How does a small protein grip a helical surface where greasy side chains lie among charges of both signs? It has to cover the nonpolar patches while leaving nearby charges either solvated or paired. That is the problem facing this nanobody, whose target is an RNA polymerase sigma-70 region 2 domain-containing protein from Sorangium cellulosum.

Target sequence: MQTRRRKTAAVPERSTPKHPAIRIPVERILAERRWIAARVASGGVPRRDREDVVQAVIVAAWMAVEADRYRPDPSIAPRRALLGWLFGIVWRKVGHHVNRAWVRREIPMADPWSARPS

Starting nanobody: QVQLVETGGGLVQPGGSLRLSCAASGFKFSSAYMGWARQVPGKGLEWVSYIDNGGDTEYQDSVKGRFTISRDNAKSTVYLQMNSLKPEDTAVYYCATFVYDSSSGTASQSWGQGTQVTVSS

The predicted pose of the binder on its target:
């Protein structure tokens, strides 16, 4: 899809107005709990840790809404906009969790030292 | 019963520093998200920063680079180090924890009583 026909924002500082922040109730985020859990599982989080990561996503999203960081494009259907935004949060929390667990050796992903020269 | 007690507020000159503390009890602190919000006079409540159970942090844009949130799980305490304070940072600062109970499917918030921070010449 060609969508980059107008100038990029790489050089000028971002001066375009953001979409208005909206406050959604936490229940709206909770309604997507199963979707969130499926994304957490697909991201490679071990079963025993999934509930904690799902909680982290829900609370992160909730706090971001309270901080006026939820600014959906009003031309996009509300649920689609919410899920796209939630996916960014899921991706960040899953990536951090997997990396932290691997570093602490709670969930060995791969031994990074197996190819080290002696 | 959840209790959150903030300390460390006060009067400080612009450019100065303060460190806020929030002593927590009545829940499993090491698994909790902790945060700071503030209420500027004549304005609504706004979040400032939060820290997740793994130590990841988020900051409101206006405080990035000046404020640092941290936690000490052994002391059940969260901190907000505030540097390069400005008059617009004047507010009542509240410690908060946000809980999602998966068994009931409900979410709740617990807040402290607040501590006043005043930045004035």
């Amino acid at each position: 899809m060609q969508t980059r026909r107008r100038k990029t924002a790489a050089v000028p500082e971002r001066s375009t107005p953001k979409h208005p922040a909206i406050r959604i109730p936490v229940e709206r985020i909770l309604a997507e709990r199963r979707w969130i859990a499926a994304r957490v599982a697909s991201g490679g989080v071990p079963r025993r840790d999934r509930e904690d990561v799902v909680q982290a996503v829900i609370v992160a999203a909730w706090m971001a809404v309270e901080a006026d960081r939820y600014r959906p494009d009003p031309s996009i259907a509300p649920r689609r906009a919410l899920l796209g935004w939630l996916f960014g949060i899921v991706w960040r929390k899953v990536g951090h969790h997997v990396n932290r667990a691997w570093v602490r050796r709670e969930i060995p992903m791969a031994d990074p030292w197996s190819a080290r020269p002696s | 019963q959840v209790q959150l007690v903030e300390t460390g507020g006060g009067l400080v000159q612009p450019g100065g520093s303060l460190r806020l503390s929030c002593a927590a009890s009545g829940f499993k602190f090491s698994s909790a998200y902790m945060g700071w919000a503030r209420q500027v006079p004549g304005k609504g409540l706004e979040w400032v920063s939060y820290i997740d159970n793994g130590g990841d942090t988020e900051y409101q844009d206006s405080v990035k680079g000046r404020f640092t949130i941290s936690r000490d799980n052994a002391k059940s305490t969260v901190y907000l180090q505030m540097n390069s304070l400005k008059p617009e940072d004047t507010a009542v600062y509240y410690c908060a924890t946000f809980v999602y109970d998966s068994s009931s499917g409900t979410a709740s918030q617990s807040w402290g009583q607040g501590t006043q921070v005043t930045v004035s010449s």

Every structure and binding outcome here is computed, and none is measured. Numbering runs sequentially along each chain, not by an antibody scheme. Each mutant is made from the best nanobody so far, called the current lead.

Is Gln109→Arg, in CDR3, worth pursuing for binding? Not on its own, as predicted binding is about unchanged. The glutamine rests against target Trp62, but the mutant cannot be placed reliably, so the arginine's contacts are unknown. The starting design remains the current lead.

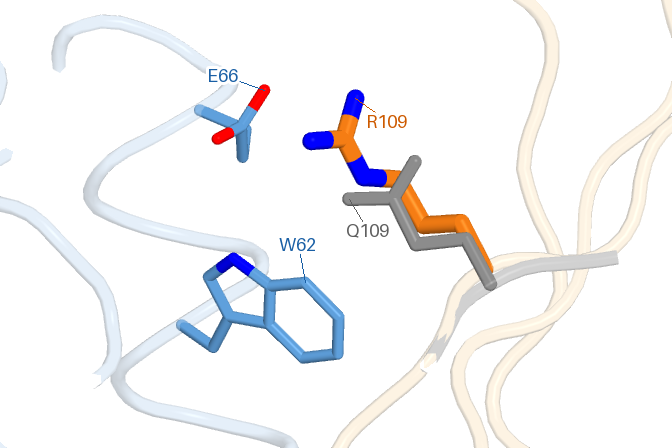
Gln109→Arg near target Trp62 and Glu66, with the old side chain gray, the new one orange and target residues blue. Here and below, any dashes link polar atoms that lie close in one sampled model; the text goes by what most predictions agree on, which may be fewer bonds.

Does Tyr33→Thr/Gly105→Asn/Gln109→Arg hurt binding? No, it is predicted to help greatly, and this mutant becomes the current lead. In CDR1, Tyr33 spreads over target Ala56, Val59, Ala60 and Met63, hydrogen-bonding to Lys93 and the Ala56 backbone. Threonine keeps only the Val59 contact.

In CDR3, Gly105 just grazes target Leu30, whereas asparagine hydrogen-bonds to that residue's backbone and lies against Leu30 and Arg33. Arg109 retains target Trp62 and adds a salt bridge to Glu66. Elsewhere, binder Phe98 reaches target Val59, and binder Tyr100 loses its hydrogen bond to target Arg33. No single substitution can claim the gain.

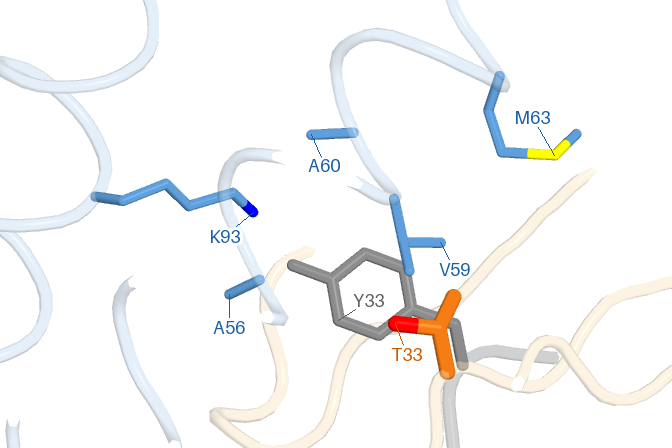
Tyr33→Thr beside target Ala56, Val59, Ala60, Met63 and Lys93.

Is Thr33→Phe/Asp56→Asn/Asn105→Gly likely to gain or lose affinity? It is predicted to lose a great deal. The mutant puts a ring where Thr33 meets target Val59 and removes Asn105's hold on target Leu30 and Arg33. It also neutralizes CDR2's Asp56, which pairs with target Lys93 and Arg100 and hydrogen-bonds to His96. No dependable complex emerges, and the three effects cannot be separated.

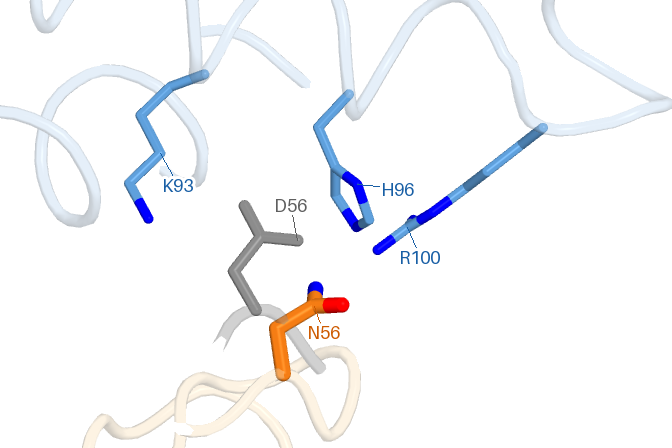
Asp56→Asn with target Lys93, His96 and Arg100.

Is Phe98→Ser worth pursuing in the current lead? No, it is expected to bind far worse. This CDR3 ring covers target Val59, Trp62 and Met63. A small polar serine plausibly leaves that nonpolar patch exposed, although the mutant's placement is too uncertain to confirm it.

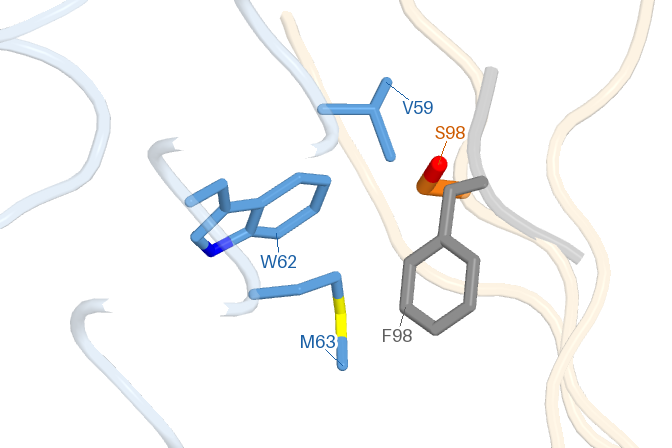
Phe98→Ser laid onto the earlier design's pose, with target Val59, Trp62 and Met63.

Does Ser102→Ala hurt binding? No, modelled binding is essentially unchanged. The CDR3 serine only brushes target Glu51, and alanine settles against the same residue. The hydroxyl seems dispensable here, but removing it brings no advantage, so serine stays.

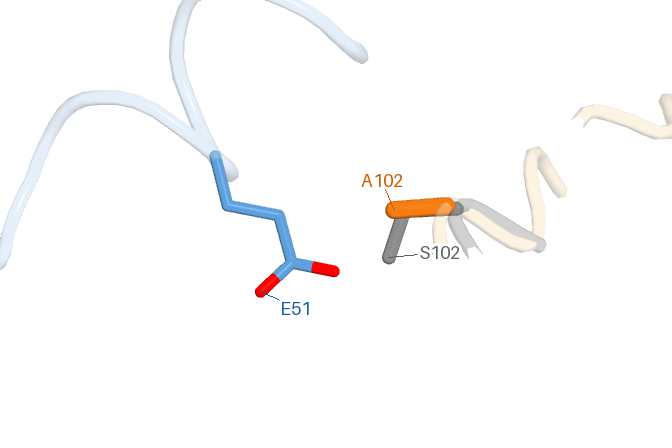
Ser102→Ala beside target Glu51.

Should Arg109→Met gain or lose affinity? The prediction is a loss. Methionine still leans on target Trp62 but cannot form the salt bridge to Glu66, and a new contact between binder Trp47 and target Arg69 does not compensate. In this background, arginine's charge appears to matter.

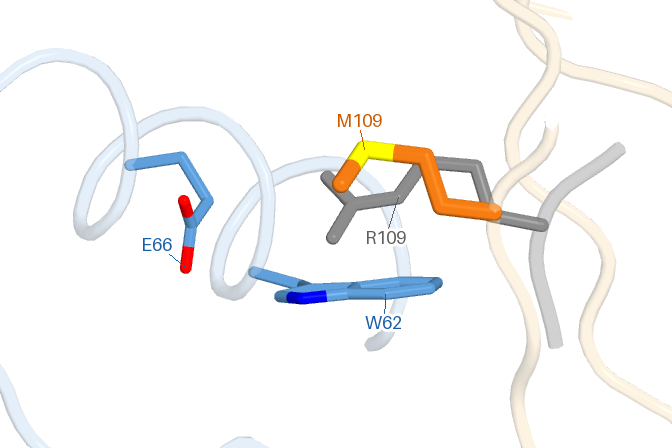
Arg109→Met with target Trp62 and Glu66.

Is Asn53→Ile/Tyr59→Trp/Thr106→Ser worth taking further? No, its computed binding is weaker. In CDR2, Asn53 skims target Asp52 and Ala56, while isoleucine presses on that aspartate. Binder position 59 keeps its backbone hydrogen bond to target Arg69, and CDR3 position 106 stays at the edge of target Leu30. A greasy group against a carboxylate may be costly, but that substitution is not tested alone.

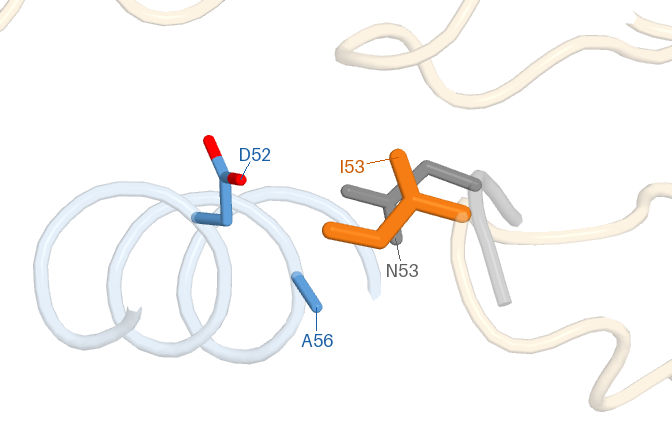
Asn53→Ile near target Asp52 and Ala56.

Does Thr33→Leu hurt binding? Yes, it is predicted to. Both side chains touch target Val59, so the contacts do not explain the loss. One inference is that this spot suits a compact residue, which would also fit the poorer designs carrying tyrosine or phenylalanine.

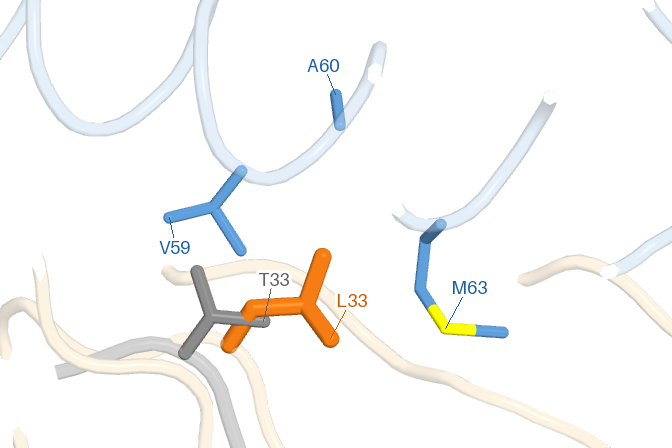
Thr33→Leu with target Val59, Ala60 and Met63.

Is Arg109→Pro likely to raise or lower affinity? Predicted affinity falls sharply, and no trustworthy binding arrangement is found. Proline lacks arginine's reach along target Trp62 and its charge for Glu66. It also constrains the backbone, which may be why it costs more than methionine.

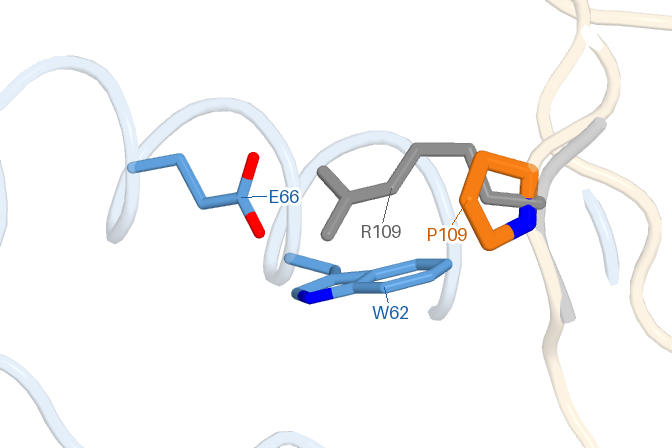
Arg109→Pro with target Trp62 and Glu66.

Is Ser108→Leu worth pursuing? No, it is expected to bind worse. Either residue at this CDR3 position makes only glancing contact with target Trp62, leaving the loss unexplained.

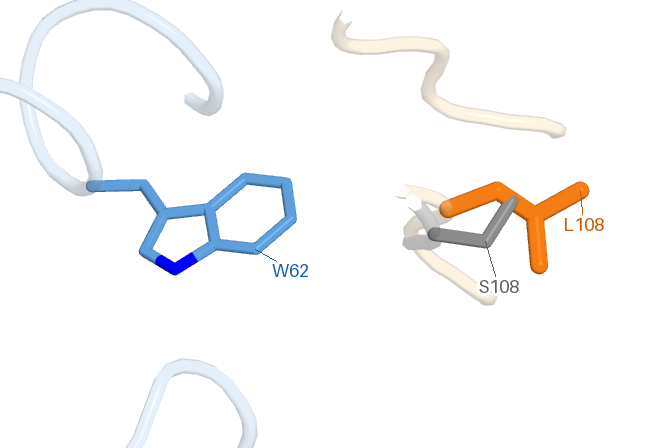
Ser108→Leu near target Trp62.

Does Ala107→Val weaken binding? No, modelled binding improves, and valine enters the current lead. In the preceding lead, this CDR3 alanine touches target Trp62, while valine reaches Val26 as well. Its two extra methyl groups probably fill nonpolar space between those residues.

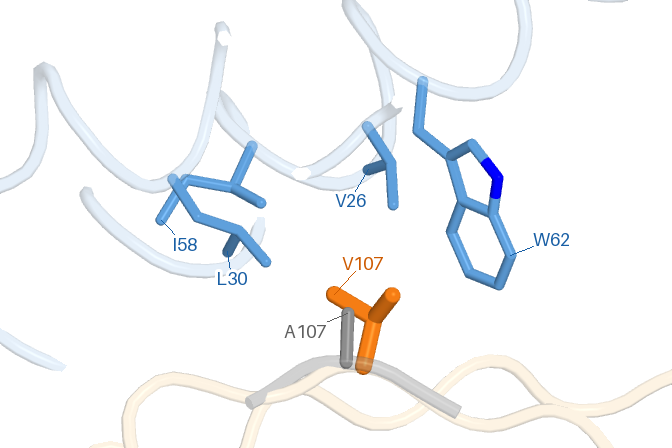
Ala107→Val among target Val26, Leu30, Ile58 and Trp62.

Does Asp56→Gln stand to gain or lose affinity? Probably neither, as predicted affinity holds. The salt bridges to target Lys93 and Arg100 go, along with the hydrogen bond to His96. Glutamine instead hydrogen-bonds to Lys93 and lies against it and His96, while binder Asn53 gains a hydrogen bond to the backbone of target Asp52. The exchange seems even, and aspartate stays.

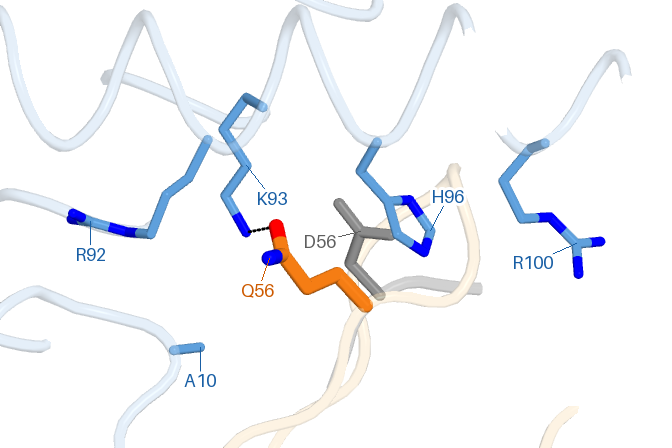
Asp56→Gln with target Arg92, Lys93, His96 and Arg100.

Is Val99→Arg, in CDR3, worth pursuing? Yes, it is predicted to bind better and is carried forward. Valine has no lasting target contact, and arginine only grazes target Val59 and Trp62. Binder Asn53 gains a hydrogen bond to the target Asp52 backbone, while binder Phe98 leaves target Val59. These shifts offer no clear cause, so the benefit may be indirect.

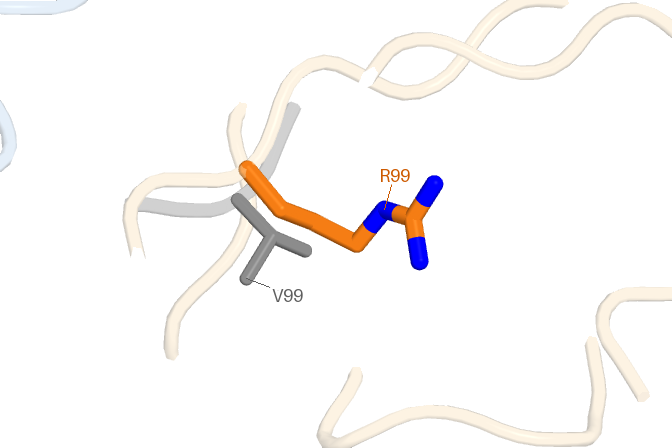
Val99→Arg, with no target residue close enough to be drawn.

Does Asp56→Gln hurt binding now that Arg99 is in the binder? No, computed binding is again about the same. Glutamine hydrogen-bonds to target Lys93 and touches His96, apparently making up for aspartate's salt bridges and hydrogen bond. The current lead keeps aspartate.

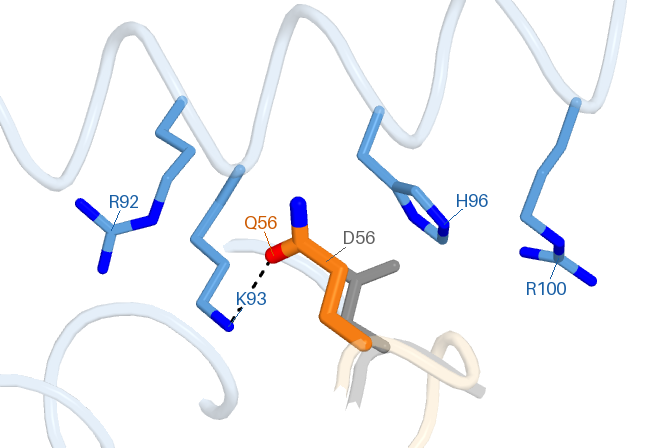
Asp56→Gln beside target Arg92, Lys93, His96 and Arg100.

Is Phe98→Ser likely to gain or lose affinity in this background? It is predicted to gain, and the mutant becomes the current lead. Phenylalanine now contacts target Trp62 and Met63. Serine keeps only Trp62, while the binder's framework Trp47 gains a hydrogen bond to target Glu66.

The same substitution was very damaging earlier. The binder has since acquired Val107 and Arg99, which may anchor or reshape CDR3 so that the ring is no longer needed. A substitution's value can depend on its neighbors.

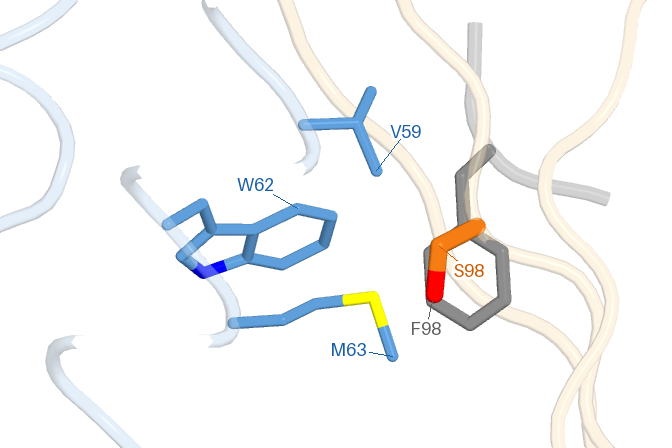
Phe98→Ser with target Val59, Trp62 and Met63.

Is Asp101→Tyr worth adopting? Not for binding, which is predicted to stay level. Neither side chain at this CDR3 position engages the target consistently, which probably explains why such a different residue is tolerated.

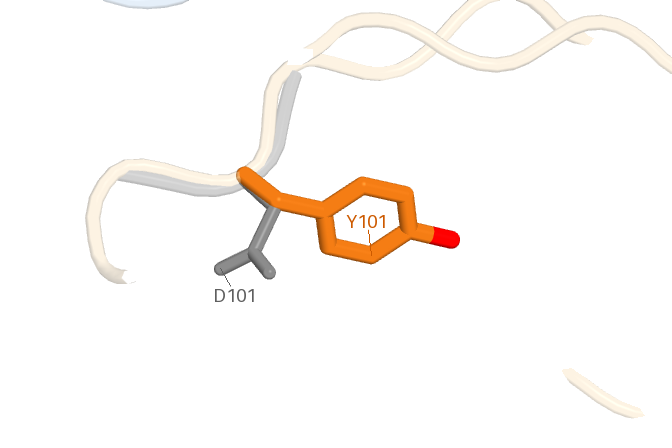
Asp101→Tyr, with no target residue near enough to be drawn.

Does Tyr50→Trp harm binding? No, modelled binding hardly moves. The CDR2 tyrosine sits against target Met63, and the larger tryptophan also reaches Ala67. Broader contact brings no evident benefit, so tyrosine stays.

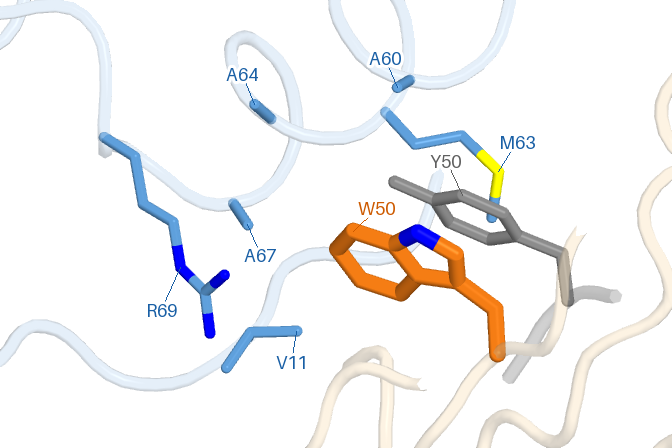
Tyr50→Trp near target Ala60, Met63, Ala64, Ala67 and Arg69.

Should Glu58→Leu/Arg99→Pro/Tyr100→Lys gain or lose affinity? A large loss is predicted. The mutant removes the salt bridge from CDR2's Glu58 to target Arg92 and puts a rigid proline where Arg99 skirts target Val59 and Trp62. It also swaps Tyr100's ring, which rests on target Leu30, Gln55 and Ile58, for a charged chain. Any of these could hurt, and there is no reliable structure to distinguish them.

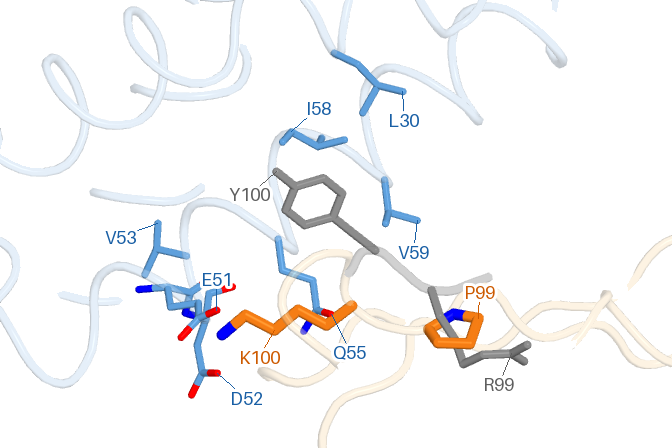
Tyr100→Lys/Arg99→Pro laid onto the earlier design's pose, with target Leu30, Gln55, Ile58 and Val59.

The best design overall carries Tyr33→Thr/Phe98→Ser/Val99→Arg/Gly105→Asn/Ala107→Val/Gln109→Arg. It is predicted to bind far better than the starting nanobody, with a confidently modelled interface.

Its sequence: QVQLVETGGGLVQPGGSLRLSCAASGFKFSSATMGWARQVPGKGLEWVSYIDNGGDTEYQDSVKGRFTISRDNAKSTVYLQMNSLKPEDTAVYYCATSRYDSSSNTVSRSWGQGTQVTVSS

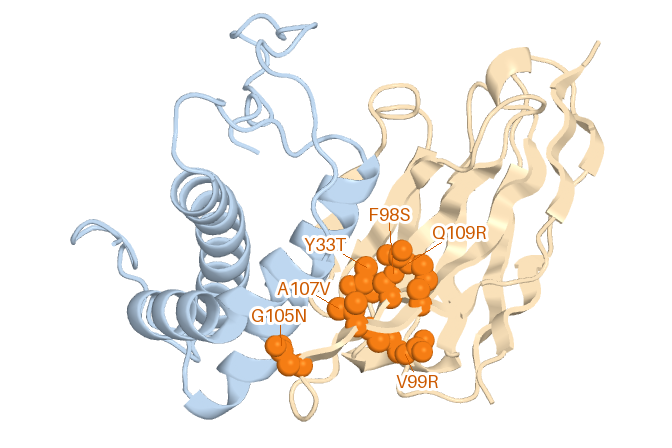
The whole final complex, with the target pale blue, the binder pale orange and side chains that differ from the start as orange spheres.

What does this target want from a binder? The predictions favor fitted nonpolar contacts flanked by polar partners. In CDR3, that means a modest branched hydrophobe at 107 for target Val26 and Trp62, and a long positive side chain at 109 for target Trp62 and Glu66. In CDR1, it means compact threonine at 33 against target Val59. Binder Arg99 helps for unclear reasons, and Ser98 is favored only in the background containing Val107 and Arg99.

The modelled interface also uses binder Tyr100 and Asn105 around target Leu30, and binder Asp52 and Glu58 opposite target Lys93 and Arg92, although none is tested alone. Either tyrosine or tryptophan serves at binder position 50, and either aspartate or glutamine at 56, while 101 and 102 tolerate the changes tried. The predictions argue against leucine at 33 or 108, against methionine or proline at 109, and against stripping several polar and packing contacts at once.